# Tuning a nanobody against 8-oxo-dGTP diphosphatase

The target is 8-oxo-dGTP diphosphatase from an unclassified Candidatus Omnitrophota organism.

Target sequence: MKPHLDVVAGLIKQGDKILISQRKENDTFGLLWEFPGGKIEEGESLEEALKREIKEELGVEIKSKKLIHTFEDETEKLKITVYLLEGEITKGKLQALECNNFAMVSLEKLKEFELAPVDKKILHFLQCNYKATPPEEN

Starting nanobody, numbered sequentially along the chain: QVQLAESGGGLVQPGGSLRLSCSASGGIFSNYVMGWYRQAPGKQRELVASISSGIIIRTNYADSVKGRFTISRDNVEKRVYLEMNNLKPEDTAVYYCNAINLRDDYWGQGTQVTVSS

Co-folded model of the target and the binder:
């Protein structure tokens, strides 16, 4: 039995490019790359949590879209559920505010980045089941 | 940096009740899954109960305490509680408060609970 942490992550797209961010060296999983996101605070929806984390970390506003999939992972100390939501940048210019760096890269090139463990599961899912540029909903 | 302080331990007869409290200071309390662990002499520390924060509230209990213990949290007062009912001698241990997320794993100093006839 382990404590269980729920987090949100964003598949944030611009055309055929996907936003990823690199954690700071002194952070947990330092210098590994991730689909940006983070903790879900009390009273937040998944969408609100993602919007807040992206603005805090990267300085942009996003339109959060539907939940794509959930991913389960486990460390020695924690069970983890990651809720992957679609999103797109609506306002602002990307800045590395709380991360070491960021990149906009094609799905094909994501395999060239050293991703955190659960983010490798997300990449695998996208390569097998989902395209980087899904049909627009509206 | 989060600092945790437990209280509410003591000596109680079998079948009795206690309420443990843990206060948290520093950091952002809502960022952590809170838990109670216990360690009896000569045994490994074990998770007794945990409670998440955020929109999805998850509580977990060790099988040995299900139905007898209840974990809760107060995010305004930055406290976590363990209501312990129908206490048994095997519940005797030092109880530790824990705050954990992907980055951090903080512990209190512990409070002794002794269940003795």

All structures and effects below are computed rather than measured, so real binding may differ.

## CDR2 and the target's Ile40 patch

Step 1. Is there any binding penalty from tyrosine in place of the nanobody's Ile55 and arginine in place of its Ile56?

Prediction: None; it's a large bonus. Ile55 lies against target Ile40 and Glu44, whereas Tyr55 reaches Ile40, Leu46 and Tyr83, a hydrophobic patch that plausibly suits a broad ring. Arg56 only grazes target Asp6 and Tyr83, where isoleucine packed, and binder Leu102 loses a backbone hydrogen bond to target Thr28. Both substitutions carry forward in the parent, the best design so far.

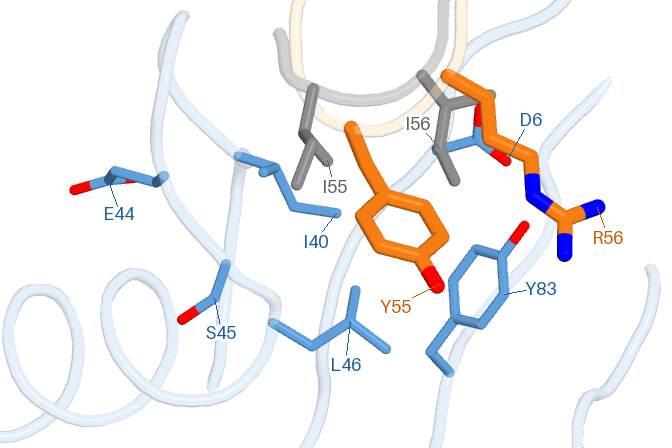
Tyrosine in place of Ile55 and arginine in place of Ile56 near target Asp6, Ile40, Leu46 and Tyr83, with old side chains gray, new ones orange and target residues blue. In every panel, a dashed line is a polar contact in that particular model; only those that persist from model to model count as bonds in the text.

Step 2. What verdict describes binding with methionine in place of Asn31, valine in place of Ser50 and leucine in place of Tyr55?

Prediction: Decline, and a steep one. In the parent, these positions touch target Lys39, Pro3 and the Ile40 patch, respectively. The variant cannot be placed reliably, so blaming the missing ring is only a guess.

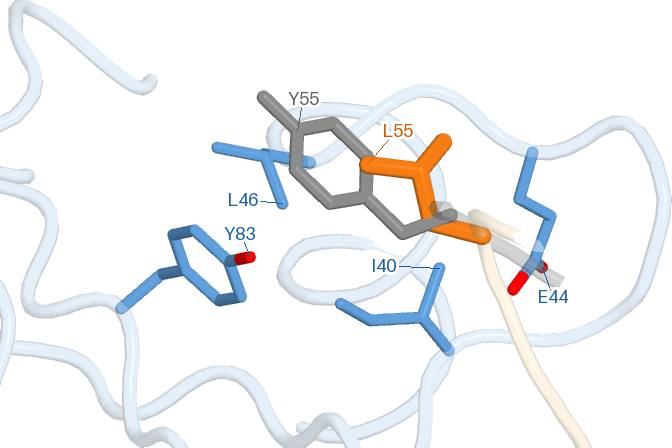
Leucine in place of Tyr55, near target Ile40, Leu46 and Tyr83.

## The Glu42 loop and the Leu5 strand

Step 3. Is binding stronger or weaker with threonine in place of Ser30 and aspartate in place of Ser53?

Prediction: Weaker. Position 30 trades packing on target Glu42 for a faint touch on Lys39, and binder Asn75 also leaves Glu42. Ser53 only brushes that glutamate, but Asp53 brings a negative charge close to it, suggesting repulsion.

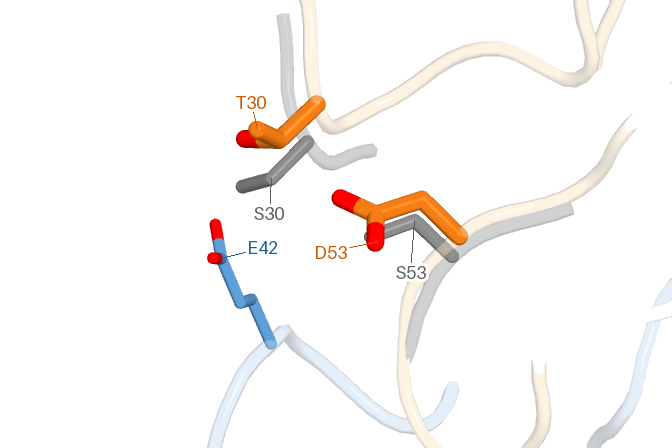
Aspartate in place of Ser53 and threonine in place of Ser30, near target Glu42.

Step 4. Does binding pay a penalty for glutamate in place of Ser30 and tyrosine in place of Asn101?

Prediction: Yes, a heavy one. Glu30 gives up serine's contact with target Glu42, perhaps another mismatch of charge. In CDR3, position 101 goes from skimming target Leu78 to packing on Leu5, and binder Arg103 gains target Thr28 and Phe29. However, binder Ile100 loses target Pro3, and Asn75 again loses Glu42.

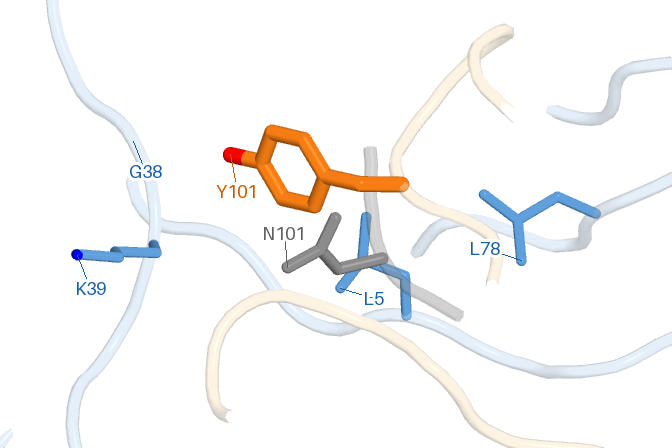
Tyrosine in place of Asn101, near target Leu5, Lys39 and Leu78.

Step 5. What happens to binding with arginine in place of Ser52 and glycine in place of Ser53?

Prediction: Decline, by a wide margin. Ser52 hardly meets target His4, while Arg52 extends to Leu5 and Asp6. Binder Arg58 loses its packing on Asp6 and its hydrogen bond to target Tyr83, so the two arginines may compete for space. Gly53 drops serine's light contact with target Glu42.

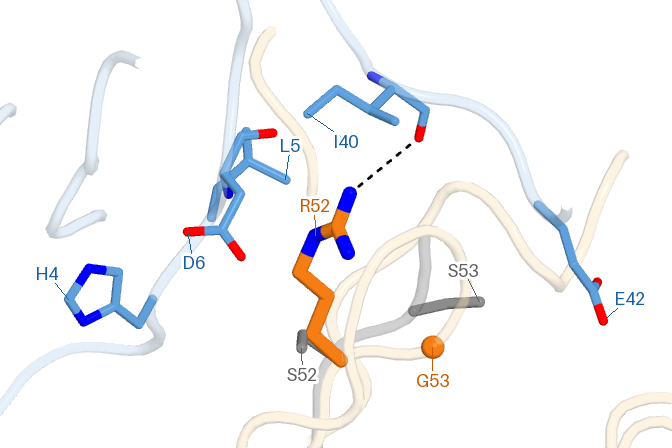
Arginine in place of Ser52 and glycine in place of Ser53, near target His4, Leu5, Asp6 and Glu42.

## The target's N-terminus and Lys77

Step 6. Which word fits binding with glycine in place of Ser50 and alanine in place of Asp105: stronger or weaker?

Prediction: Much weaker. Trimming these side chains removes Ser50's packing on target Pro3 and Asp105's salt bridge with target Lys77. Binder Ile100 also loses Pro3. A new hydrogen bond from framework Asn60 to the backbone of target Lys2 apparently cannot compensate.

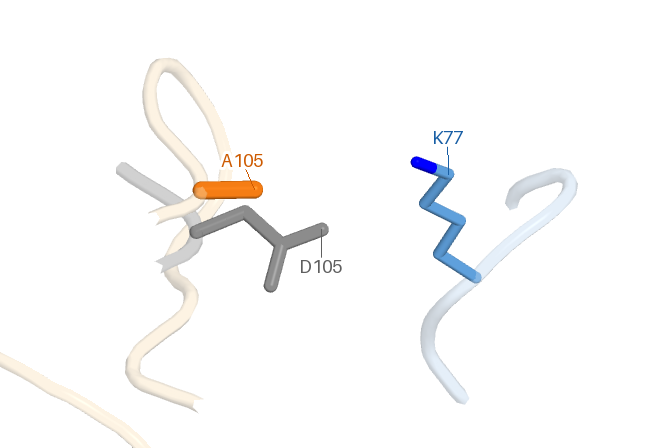
Alanine in place of Asp105, near target Lys77.

Step 7. Any binding penalty from tryptophan in place of Ser50 and glutamine in place of Asp105?

Prediction: Yes, a penalty. Trp50 spreads over target Lys2, Pro3 and His4 and hydrogen-bonds to the backbone of Met1 and Lys2. Its bulk may displace neighbors, since binder Leu47 loses Lys2 and Pro3, and Arg58 stops packing on target Asp6. Neutral Gln105 cannot keep the Lys77 salt bridge.

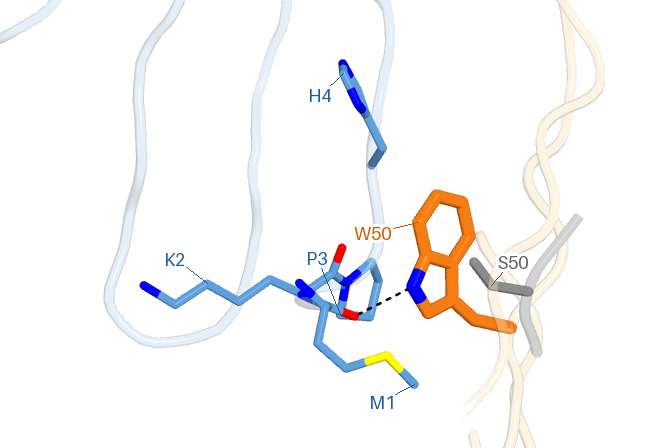
Tryptophan in place of Ser50, beside target Met1, Lys2, Pro3 and His4.

Step 8. What verdict sums up binding with lysine in place of Ser30, serine in place of Tyr55 and tyrosine in place of Asp105?

Prediction: Decline, a severe one. No dependable pose emerges. The variant alters a contact with target Glu42 and removes both the ring on the Ile40 patch and the charge paired with Lys77, any of which could matter.

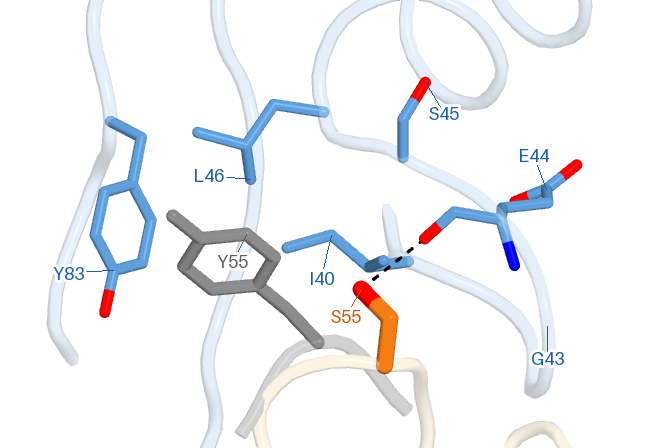
Serine in place of Tyr55, near target Ile40, Leu46 and Tyr83.

## Around the target's Asp6 and Lys39

Step 9. Stronger or weaker binding with threonine in place of Ser30, tyrosine in place of Arg58 and lysine in place of Arg103?

Prediction: Stronger. Tyr58 gives up arginine's salt bridge with target Asp6 and hydrogen bond to Tyr83, but hydrogen-bonds to Asp6 and packs along His4, Leu5 and Asp6. Binder Tyr55 and Arg56 also gain contacts with Asp6, suggesting that CDR2 sits more snugly. Thr30 keeps the contact with target Glu42, while Lys103 loses arginine's salt bridge with target Asp27. All three join the parent, their separate contributions unknown.

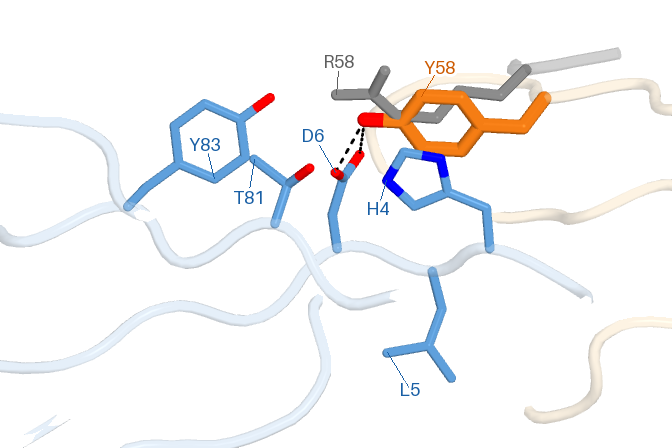
Tyrosine in place of Arg58, near target His4, Leu5, Asp6 and Tyr83.

Step 10. Is there a binding cost to aspartate in place of Ser53 and lysine in place of Asp104?

Prediction: Yes, there is. Asp104 has no lasting contact, whereas Lys104 forms a salt bridge with target Asp27. Other polar contacts appear, though binder Tyr58 and Leu102 lose target Leu5. Asp53 keeps the backbone hydrogen bond to target Lys39 but, as in step 3, sits near Glu42, making repulsion a likely cause.

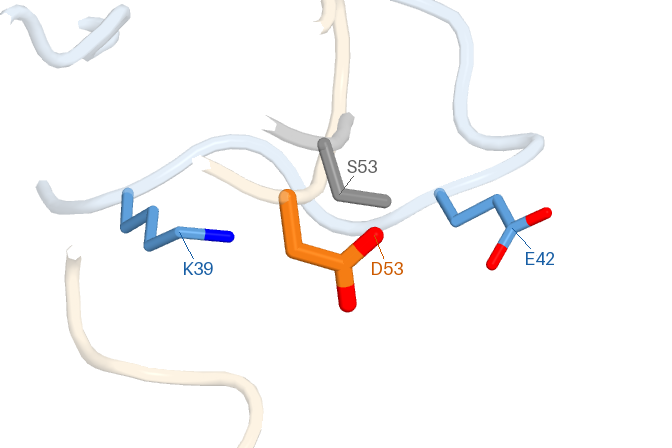
Aspartate in place of Ser53, near target Lys39 and Glu42.

Step 11. Which verdict captures binding with methionine in place of Val33 and lysine in place of Arg56?

Prediction: Decline, a sharp one, with no trustworthy pose. Val33 rests on target Pro3 and Leu5, where a longer side chain may not fit. Arg56's hydrogen bond to target Asp6 involves backbone, so it does not obviously explain a preference over lysine.

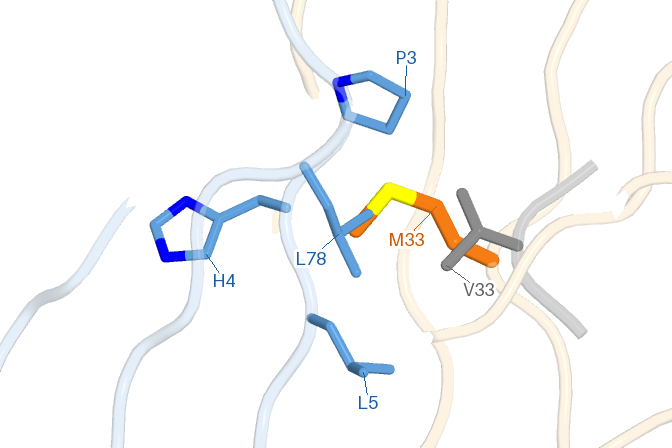
Methionine in place of Val33, near target Pro3, Leu5 and Leu78.

Step 12. Does valine in place of Ser52, with lysine in place of Asp104, make binding stronger or weaker?

Prediction: Stronger. Val52 lightly touches target His4, Leu5 and Lys39, where serine grazed only His4. Lys104 again pairs with target Asp27. As in step 10, binder Thr30 gains a backbone hydrogen bond to target Lys39, Tyr55 gains one to Ile40, and Arg56 forms a salt bridge with Asp6. Those shared gains cannot explain the opposite outcomes, which may reflect keeping Ser53, adding Val52, or both. This becomes the parent.

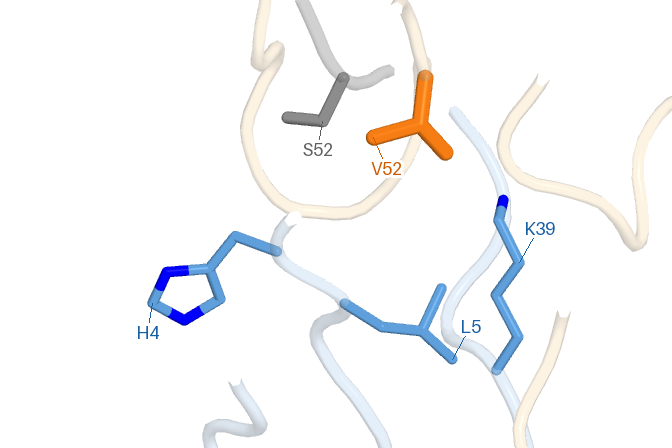
Valine in place of Ser52, near target His4, Leu5 and Lys39.

Step 13. Any penalty to binding from aspartate in place of Thr30, lysine in place of Ser50 and histidine in place of Tyr58?

Prediction: Yes, a large one. The parent's residues meet target Lys39, Pro3 and the His4–Asp6 stretch, respectively. A long, charged lysine may fit poorly against Pro3, but the variant's pose is too uncertain to tell.

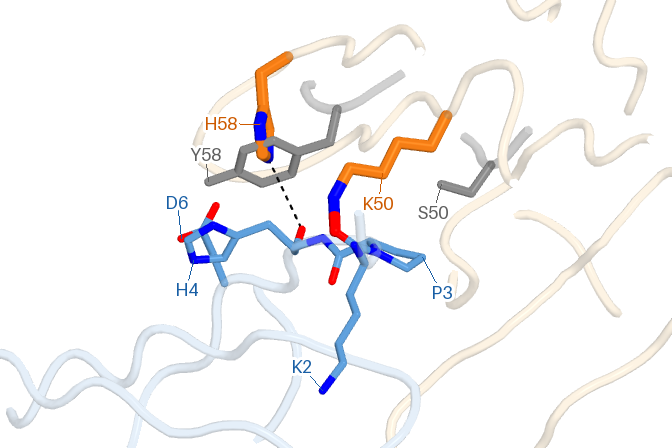
Histidine in place of Tyr58 and lysine in place of Ser50, near target Lys2, Pro3, His4 and Asp6.

Step 14. Give a verdict on binding with phenylalanine in place of Val33, lysine in place of Val52 and phenylalanine in place of Arg56.

Prediction: Decline, again steep and without a credible pose. Both valines near target Leu5 give way to larger residues, possibly crowding the strand. Phenylalanine also cannot supply arginine's salt bridge with target Asp6 or its hydrogen bond to Thr81.

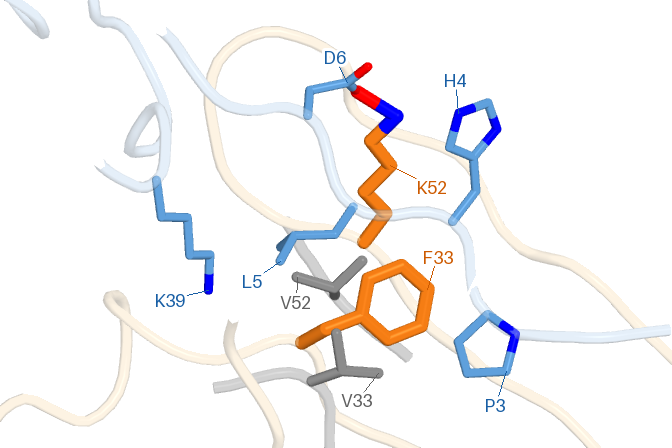
Phenylalanine in place of Val33 and lysine in place of Val52, near target Pro3, Leu5 and Lys39.

Step 15. Is binding stronger or weaker with threonine in place of Ile28, lysine in place of Asn31 and lysine in place of Ile57?

Prediction: Neither; about equal. Position 28 stays out of contact. Asn31 skims target Lys39 and Glu41, whereas Lys31 forms salt bridges with target Glu53 and Glu56, near the like-charged Arg52. Position 57, previously free, pairs with target Glu42. Exposed salt bridges often add little, which may apply here. The parent stays.

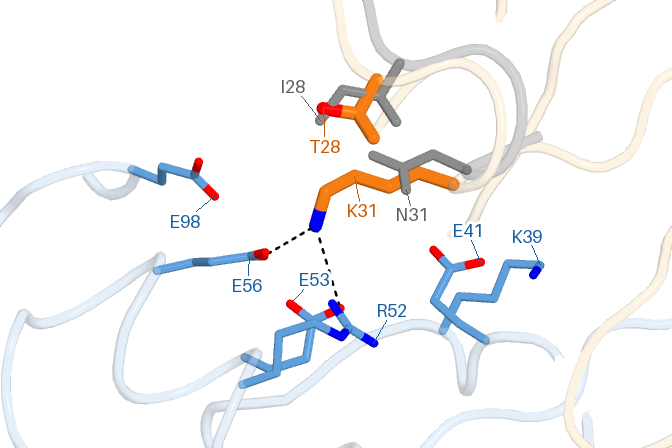
Lysine in place of Asn31 and threonine in place of Ile28, with target Lys39, Arg52, Glu53 and Glu56.

Step 16. Is binding penalized by proline in place of Ser53, leucine in place of Tyr55 and alanine in place of Arg56?

Prediction: Yes, heavily. No convincing pose is found. Proline may distort the backbone that bonds to target Lys39, leucine offers less surface to the Ile40 patch, and alanine cannot form a salt bridge with Asp6.

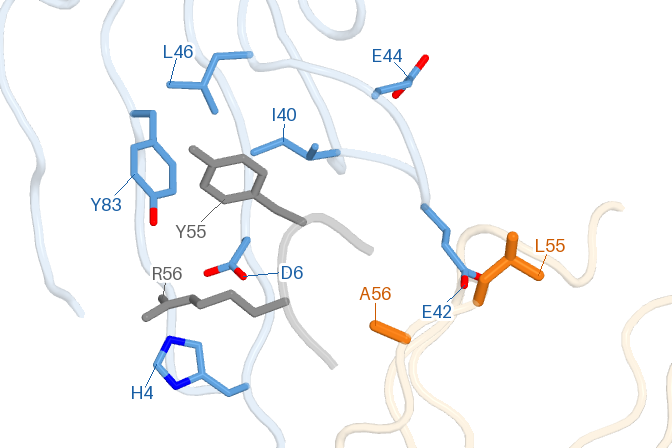
Leucine in place of Tyr55 and alanine in place of Arg56, laid onto the parent's pose near target Asp6, Ile40, Leu46 and Tyr83.

## The whole interface

The best design comes from step 12 and retains the substitutions of steps 1 and 9. Its modelled interface is confident, and it is predicted to bind far better than the start.

Final sequence: QVQLAESGGGLVQPGGSLRLSCSASGGIFTNYVMGWYRQAPGKQRELVASIVSGYRIYTNYADSVKGRFTISRDNVEKRVYLEMNNLKPEDTAVYYCNAINLKKDYWGQGTQVTVSS

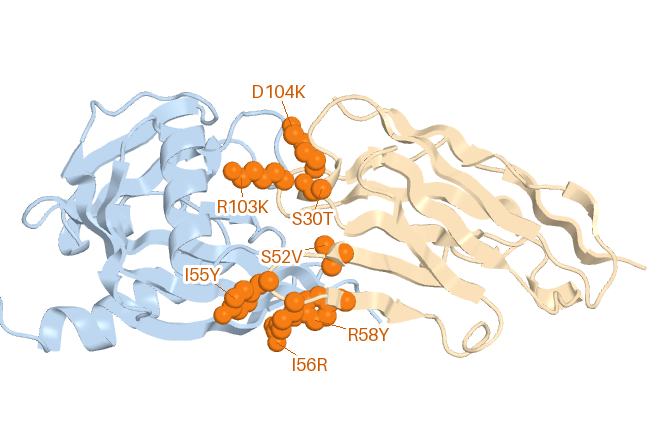
The final complex, with the target pale blue, the binder pale orange and side chains that differ from the start as orange spheres.

The predictions favor a CDR2 with Tyr55 on the target's Ile40, Leu46 and Tyr83, and with Arg56 and Tyr58 gathered around Asp6. Compact side chains suit binder positions 33, 50 and 52 along target Pro3 to Leu5, while neutral Thr30 and Ser53 make backbone hydrogen bonds with target Lys39. In CDR3, hydrophobic Ile100 and Leu102 cover target Leu78, Leu5, Val7 and Ile80, and charges match: Lys103 with target Glu34, Lys104 with Asp27 and Asp105 with Lys77.

Although no substitution is tested alone, the predictions argue against acidic residues near target Glu42, bulky ones at binder positions 33, 50 and 52, and giving up Tyr55, Arg56 or Asp105.